# Side-chain changes in a minibinder against a DUF1934 protein

The target is a DUF1934 domain-containing protein from Eubacteriales.

Target sequence: MEQQVLLTIVSSQRFMSEEAEETKLVTEGIMQLTDERIEISYAETELTGLVGTRTSFCIEKDRVSLKRSGSVESVMTFMPGHEDHSLYDMGFGALMITIRTERIACDIGHNGGTLQVAYGIVIEDETAGFIEYRIDVKVK

Starting binder sequence: MTEEEKAKIAVHLLRKYLKEYKKAKKEKKKREKKGKKPDKELNKKIRRLEKAMKKRIRFLLRHGYPGFLPGQ

Folding the sequences together gives this model.
């Protein structure tokens, strides 16, 4: 079942010892529900800096996958109790980025709802940031 | 300059700043262990490095590189 939705995405971001900063995006998107997964997607714009990219969240029982496709291609998996490791190789040097998921909470159904994810970012062996985001889904 | 070239520069700078940051934090901890007074210039360097690293991390996130944020 495919539904048009209004998405409100609020992200709180704290990097290094700096103070937390908050961002908010309101955009139209598409939600698809099956028995086993919820998929929410939207097109990025010039305002977000990722024109030509489609961003999607695939929500399953114990994980959330964030995928970008188009001008940017990437996949990031959030799963509490696990670390998602990415090696960013620049040819003559590499940078290991690790995602540590603290919490996922989801109550999205046919009438909308909320997804919340909290995670830490570790670069090599240094804690570099902590991010919390919330996606409010409103069925149109 | 292509977005890939910009990303390579950001990663290069982030790696450079991370190395300097680790060194500065190690020096700060060594001074504390020896009972020396806080070094104002060292603390200023650490703060500058943190700001520079944040800027590069935000750039990578803003341009959708893996492992960061939805919809910046």
């Amino acid at each position: 079942m495919e539904q048009q939705v209004l998405l409100t995405i609020v992200s709180s971001q704290r990097f290094m010892s700096e103070e937390a900063e908050e961002t908010k995006l309101v955009t139209e998107g598409i939600m698809q529900l099956t028995d086993e997964r919820i998929e929410i997607s939207y097109a990025e714009t010039e305002l977000t800096g990722l024109v030509g990219t489609r961003t999607s969240f695939c929500i399953e029982k114990d994980r959330v996958s964030l995928k970008r496709s188009g001008s940017v291609e990437s996949v990031m998996t959030f799963m509490p109790g696990h670390e998602d490791h990415s090696l960013y190789d620049m040819g003559f040097g590499a940078l290991m980025i690790t995602i540590r998921t603290e919490r996922i909470a989801c109550d999205i159904g046919h009438n909308g709802g909320t997804l919340q994810v909290a995670y830490g970012i570790v670069i090599e062996d240094e804690t570099a940031g902590f991010i919390e985001y919330r996606i409010d889904v409103k069925v149109k | 300059m292509t977005e890939e070239e910009k990303a390579k520069i950001a990663v290069h700078l982030l790696r450079k700043y991370l190395k300097e940051y680790k060194k500065a934090k190690k020096e700060k901890k060594k001074r504390e262990k020896k009972g020396k007074k806080p070094d104002k210039e060292l603390n200023k360097k650490i703060r500058r490095l943190e700001k520079a690293m944040k800027k590069r991390i935000r750039f990578l996130l803003r341009h959708g590189y893996p492992g960061f944020l939805p919809g910046q």

All structures and shifts in binding described here are a computational model's predictions rather than observations.

1. What follows from A7→M in the binder's first helix and L69→G in its tail loop? Predicted binding is improved, and this design becomes the running best. M7 rests against target M90, which A7 only grazes. L69 has no stable partner, whereas the G69 backbone hydrogen-bonds to target R68 and Y119 in a shifted pose. Glycine's flexibility may let the tail settle there, though either change could contribute.

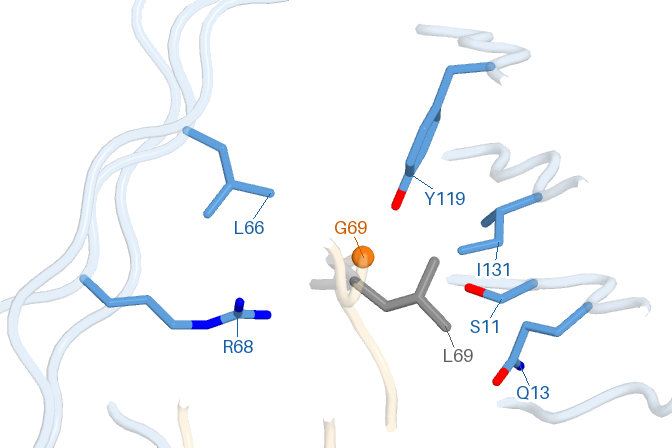
L69→G, with the old side chain in gray, the new residue in orange and target residues, including R68 and Y119, in blue. Each close-up shows one of several predicted models, with close polar atoms joined by dashes; a bond that most other predictions lack is treated as absent in the text.

2. How does the running best respond to M53→E in the second helix and P70→K in the tail? The predicted loss is large, and both are discarded. E53 still meets target M16. P70, however, nestles against target I9, F57 and Y133, with a backbone hydrogen bond to S11, while K70 bonds backbone to backbone with target L47 in an altered pose. Charged lysine probably suits proline's hydrophobic site poorly, although E53 may share the blame.

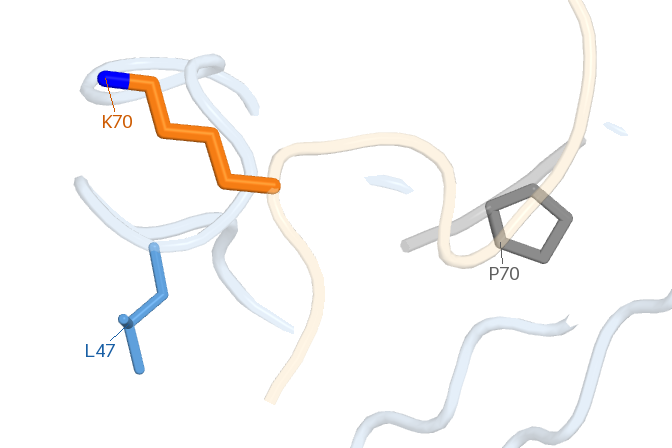
P70→K beside target L47, with the old binder laid onto the new pose.

3. What about K22→N in the first helix with K51→Y in the second? Predicted binding is reduced, so the lysines stay. K22 hydrogen-bonds to the backbone of target E124 and lies along E126, but the shorter N22 only brushes E126. Position 51 makes little contact before or after, suggesting that lost reach at 22 matters more.

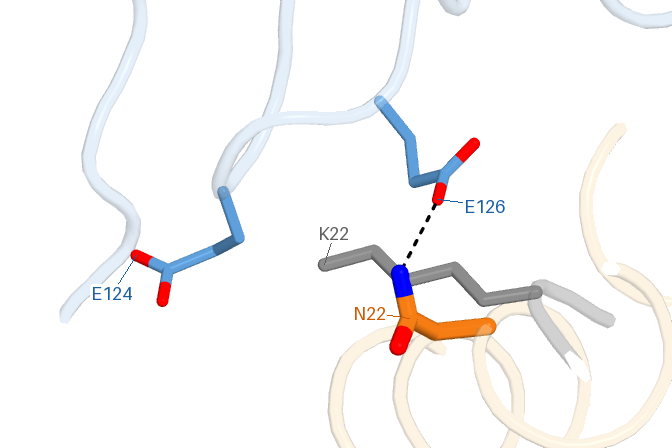
K22→N with target E124 and E126.

4. Does pairing K8→E in the first helix with G69→I in the tail help or hurt? It brings a predicted loss and is dropped. Position 8 moves from target F92 to M90. I69 touches target S11 and Y133 but lacks glycine's backbone bonds to target R68 and Y119. Leucine lacks them too, so a bulky residue here plausibly hinders the backbone's approach.

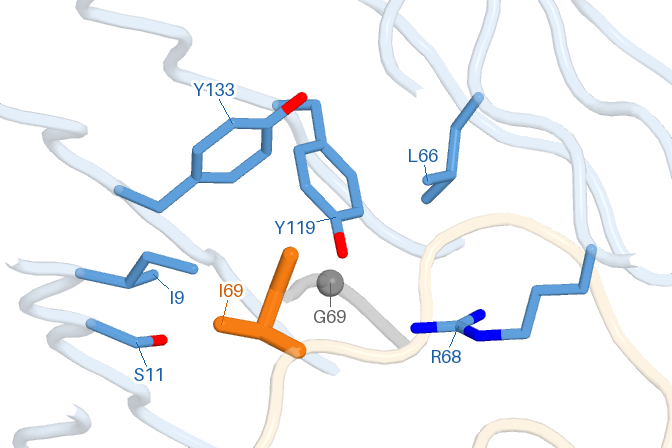
G69→I among target S11, R68, Y119 and Y133.

5. What does R58→M in the second helix do alone? It gives a predicted gain and joins the running best. Both side chains lie against target F15, but methionine gives up a salt bridge to target E21. Elsewhere, binder Y65 gains a hydrogen bond to the backbone of target G93. A nonpolar neighbor for the F15 ring seems worth more here than the charge pair.

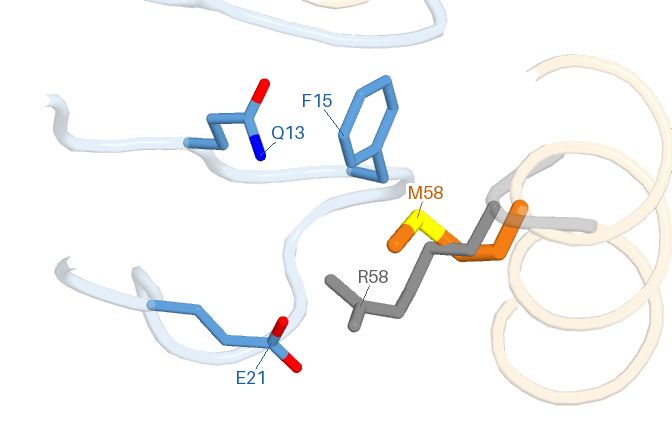
R58→M near target Q13, F15 and E21.

6. Where do L18→Y in the first helix and Y65→M in the tail lead? Predicted binding is sharply reduced, and neither is kept. Position 18 holds target E124 while trading E126 for I123. M65 keeps target Y88 and reaches I97 and I99, but loses M90, L95 and the hydrogen bond to G93. The pose moves, taking binder E4, M7 and K8 off target F92. Either change could drive that rearrangement.

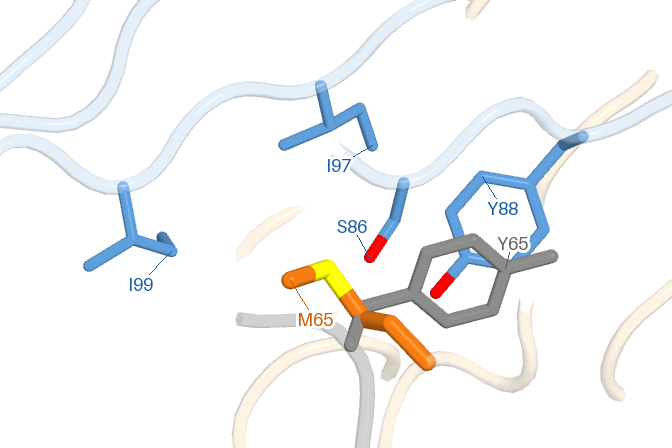
Y65→M near target Y88, I97 and I99, with the old binder overlaid on the new pose.

7. What happens with E50→H and M58→L, both in the second helix? Predicted binding is essentially unchanged, so the running best stands. H50 keeps contact with target M16 and removes a negative charge near target E18, while L58 takes methionine's place against target F15. Unless opposing effects cancel, that repulsion matters little and either nonpolar residue serves at 58.

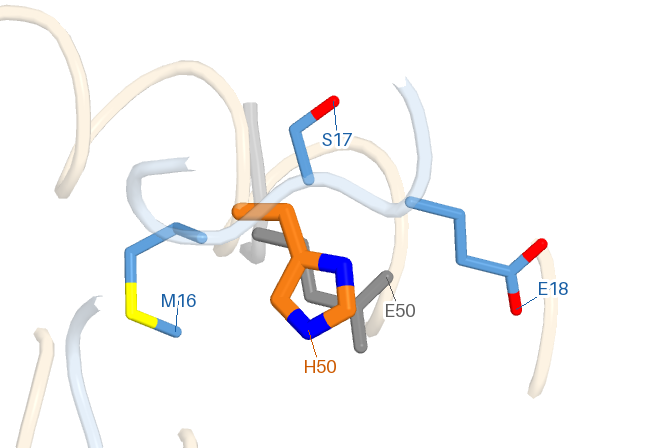
E50→H beside target M16, S17 and E18.

8. What is the effect of adding a hydroxyl to the tail through F68→Y? The result is a predicted loss, and phenylalanine stays. F68 leans on target F15, and its backbone hydrogen-bonds to target R68. Y68 does neither, merely skimming target D84, H85 and S86 in a different pose. The polar hydroxyl apparently fits poorly where the plain ring sits.

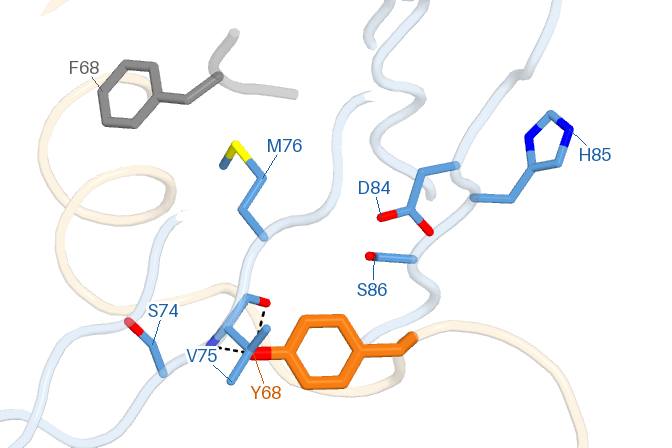
F68→Y near target D84, H85 and S86, with the old binder superimposed on the new pose.

9. How do K8→G and K51→S, one in each helix, fare? Predicted binding is reduced, and the pair is set aside. G8 hardly reaches target F92, and binder E4, M7 and V11 lose that ring too. Position 51 only grazes target E18 either way. The likelier cause is therefore glycine, which removes lysine's long chain and tends to loosen helices.

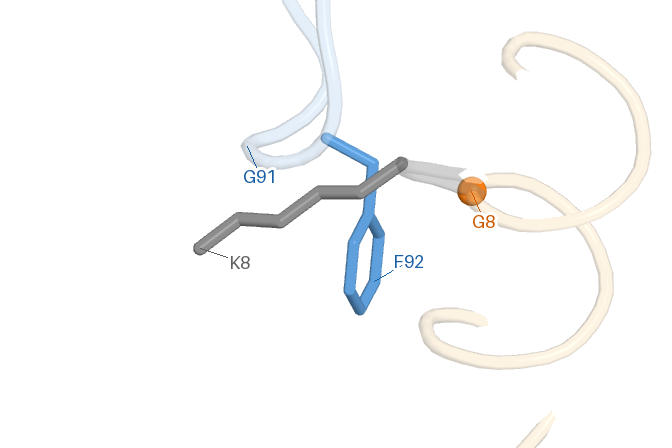
K8→G with target G91 and F92.

10. What comes of V11→Y in the first helix and P66→I in the tail? Predicted binding is improved, and both enter the running best. Y11 retains valine's contacts with target F92, G93 and L95, adds M90 and A94, and hydrogen-bonds to the A94 backbone. I66 meets target Y88 and I97 just as proline does. Tyrosine's broad ring and polar tip offer the clearer explanation, but it is not tested alone.

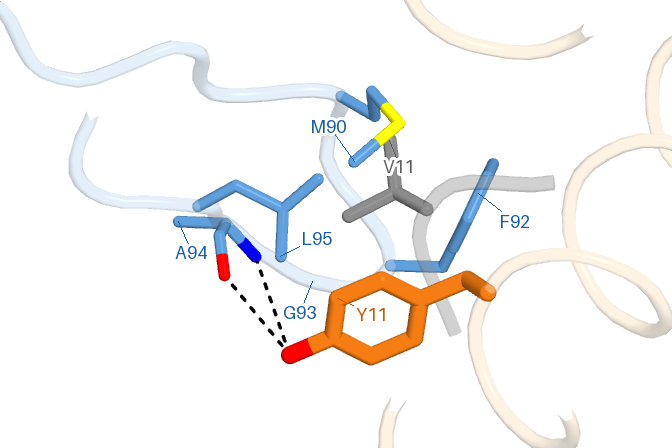
V11→Y with target M90, F92, G93, A94 and L95.

11. What if Y11→M is combined with L61→Y in the second helix? A large predicted loss rules the pair out. M11 touches target Y88, M90 and L95 but gives up F92, G93 and A94, hydrogen bond included. Position 61 leaves target Y88 for Q13, F15 and I131, with hydrogen bonds to S11 and Q13. The binder shifts, and its E4, M7 and K8 also lose target F92. The new contacts seemingly cannot make up for those surrendered.

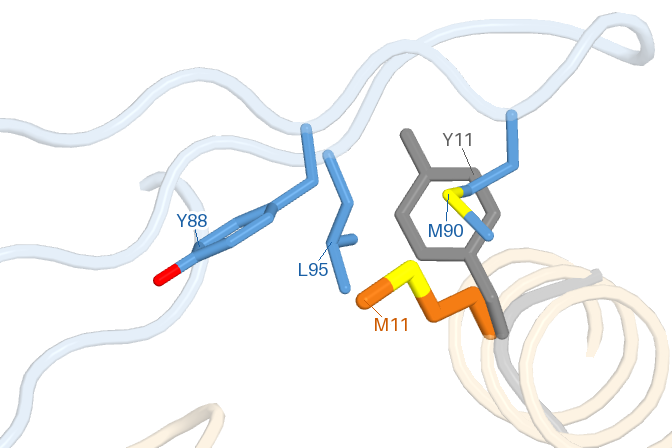
Y11→M near target Y88, M90 and L95, with the old binder laid over the new pose.

12. How much does Y21→V in the first helix matter? Predicted binding is greatly reduced, so tyrosine remains. Y21 spans target M16 and E126, whereas valine reaches only E126. Binder I57 also loses target F15. This lone change suggests that the long aromatic side chain is needed to reach M16 and helps seat the neighboring helix.

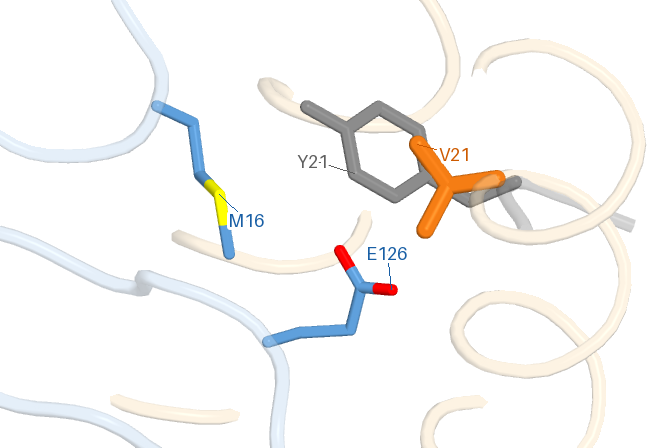
Y21→V with target M16 and E126.

13. What do L14→V and L18→I do in the first helix? They produce a predicted loss, and the leucines are retained. The shorter V14 scarcely meets target L95, against which L14 sits. I18 keeps target E124 but loses E126. Both replacements branch close to the backbone, which may cost reach and helix stability, though their effects cannot be separated.

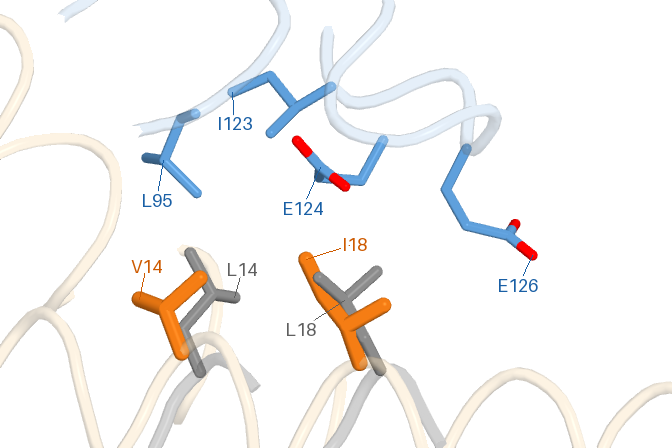
L14→V and L18→I with target L95, I123, E124 and E126.

14. What happens when M7→A restores the starting residue in the first helix? Predicted binding is about the same, and the running best keeps M7. Alanine loses target M90 but still touches F92, while binder Y65 picks up both. Methionine thus looks dispensable in this setting, hinting that G69 is the more important change in step 1.

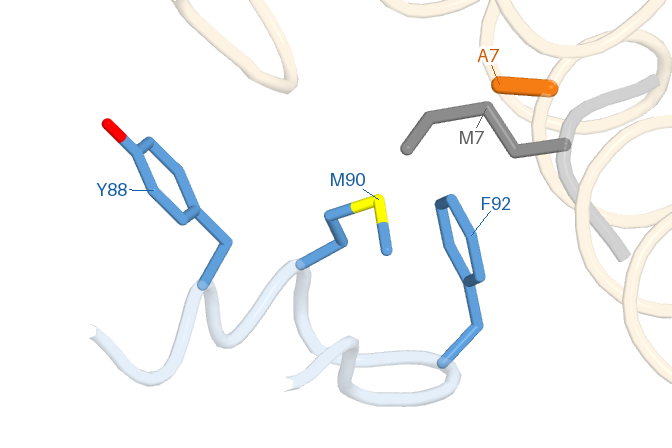
M7→A near target Y88, M90 and F92.

15. How does the design take K54→M in the second helix with Y65→F in the tail? It suffers a large predicted loss, and neither carries forward. M54 keeps target F15 but loses M16, E18 and the salt bridge to E21. F65, lacking the hydroxyl, moves from target L50 and V72 to Y88 as the pose changes. Either missing polar group could be responsible.

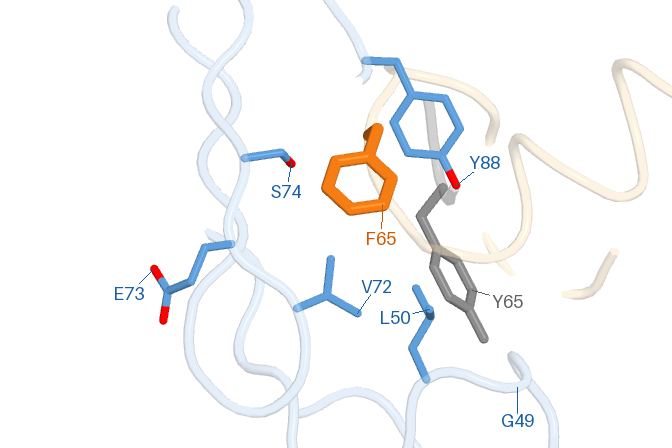
Y65→F with target L50, V72 and Y88.

16. What results from E50→S and M53→Q in the second helix? Predicted binding is much reduced, leaving the running best as it is. E50 and M53 both press against target M16. S50 instead hydrogen-bonds to its backbone, Q53 makes only glancing contact with it, and binder I57 loses target F15. Poorer nonpolar cover for M16 is a plausible cause, although neither change is isolated.

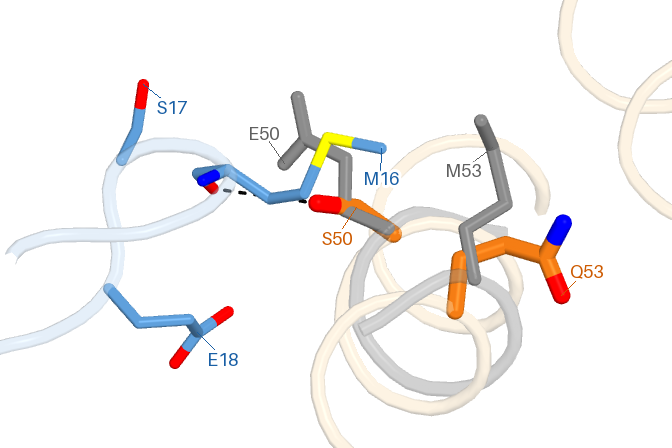
E50→S and M53→Q beside target M16, S17 and E18.

The best design overall comes from step 10 and carries A7→M, V11→Y, R58→M, P66→I and L69→G. Its predicted binding is far better than the start's, and its interface is modelled with confidence.

Final binder sequence: MTEEEKMKIAYHLLRKYLKEYKKAKKEKKKREKKGKKPDKELNKKIRRLEKAMKKRIMFLLRHGYIGFGPGQ

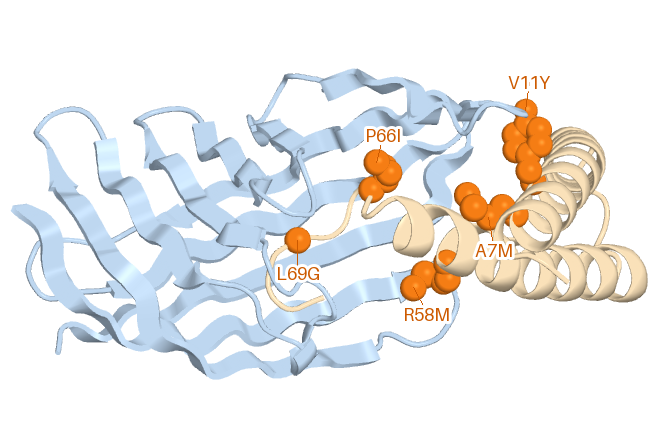
The whole final complex, with the target pale blue, the binder pale orange and side chains that differ from the start as orange spheres.

In the binder's first helix, the predictions favor tyrosine at 11 against the target stretch from M90 to L95, with K8 beside target F92, and tyrosine at 21 spanning target M16 and E126. They also favor leucines at 14 and 18, and a long lysine at 22 reaching the backbone of target E124. Position 7 accepts alanine or methionine.

In the second helix, they favor nonpolar side chains at 53, 57 and 58 around target F15 and M16, with K54 pairing with target E21. In the tail, they favor Y65, a nonpolar residue at 66, F68 against target F15, G69 for backbone bonds to target R68 and Y119, and P70 in the hydrophobic site by target I9 and Y133.

Single changes argue against valine at 21, arginine at 58 and tyrosine at 68. With less certainty, since the evidence comes from paired changes, the predictions also discourage polar residues at 53, bulk at 69, lysine at 70, and replacing K8, Y11 or Y65.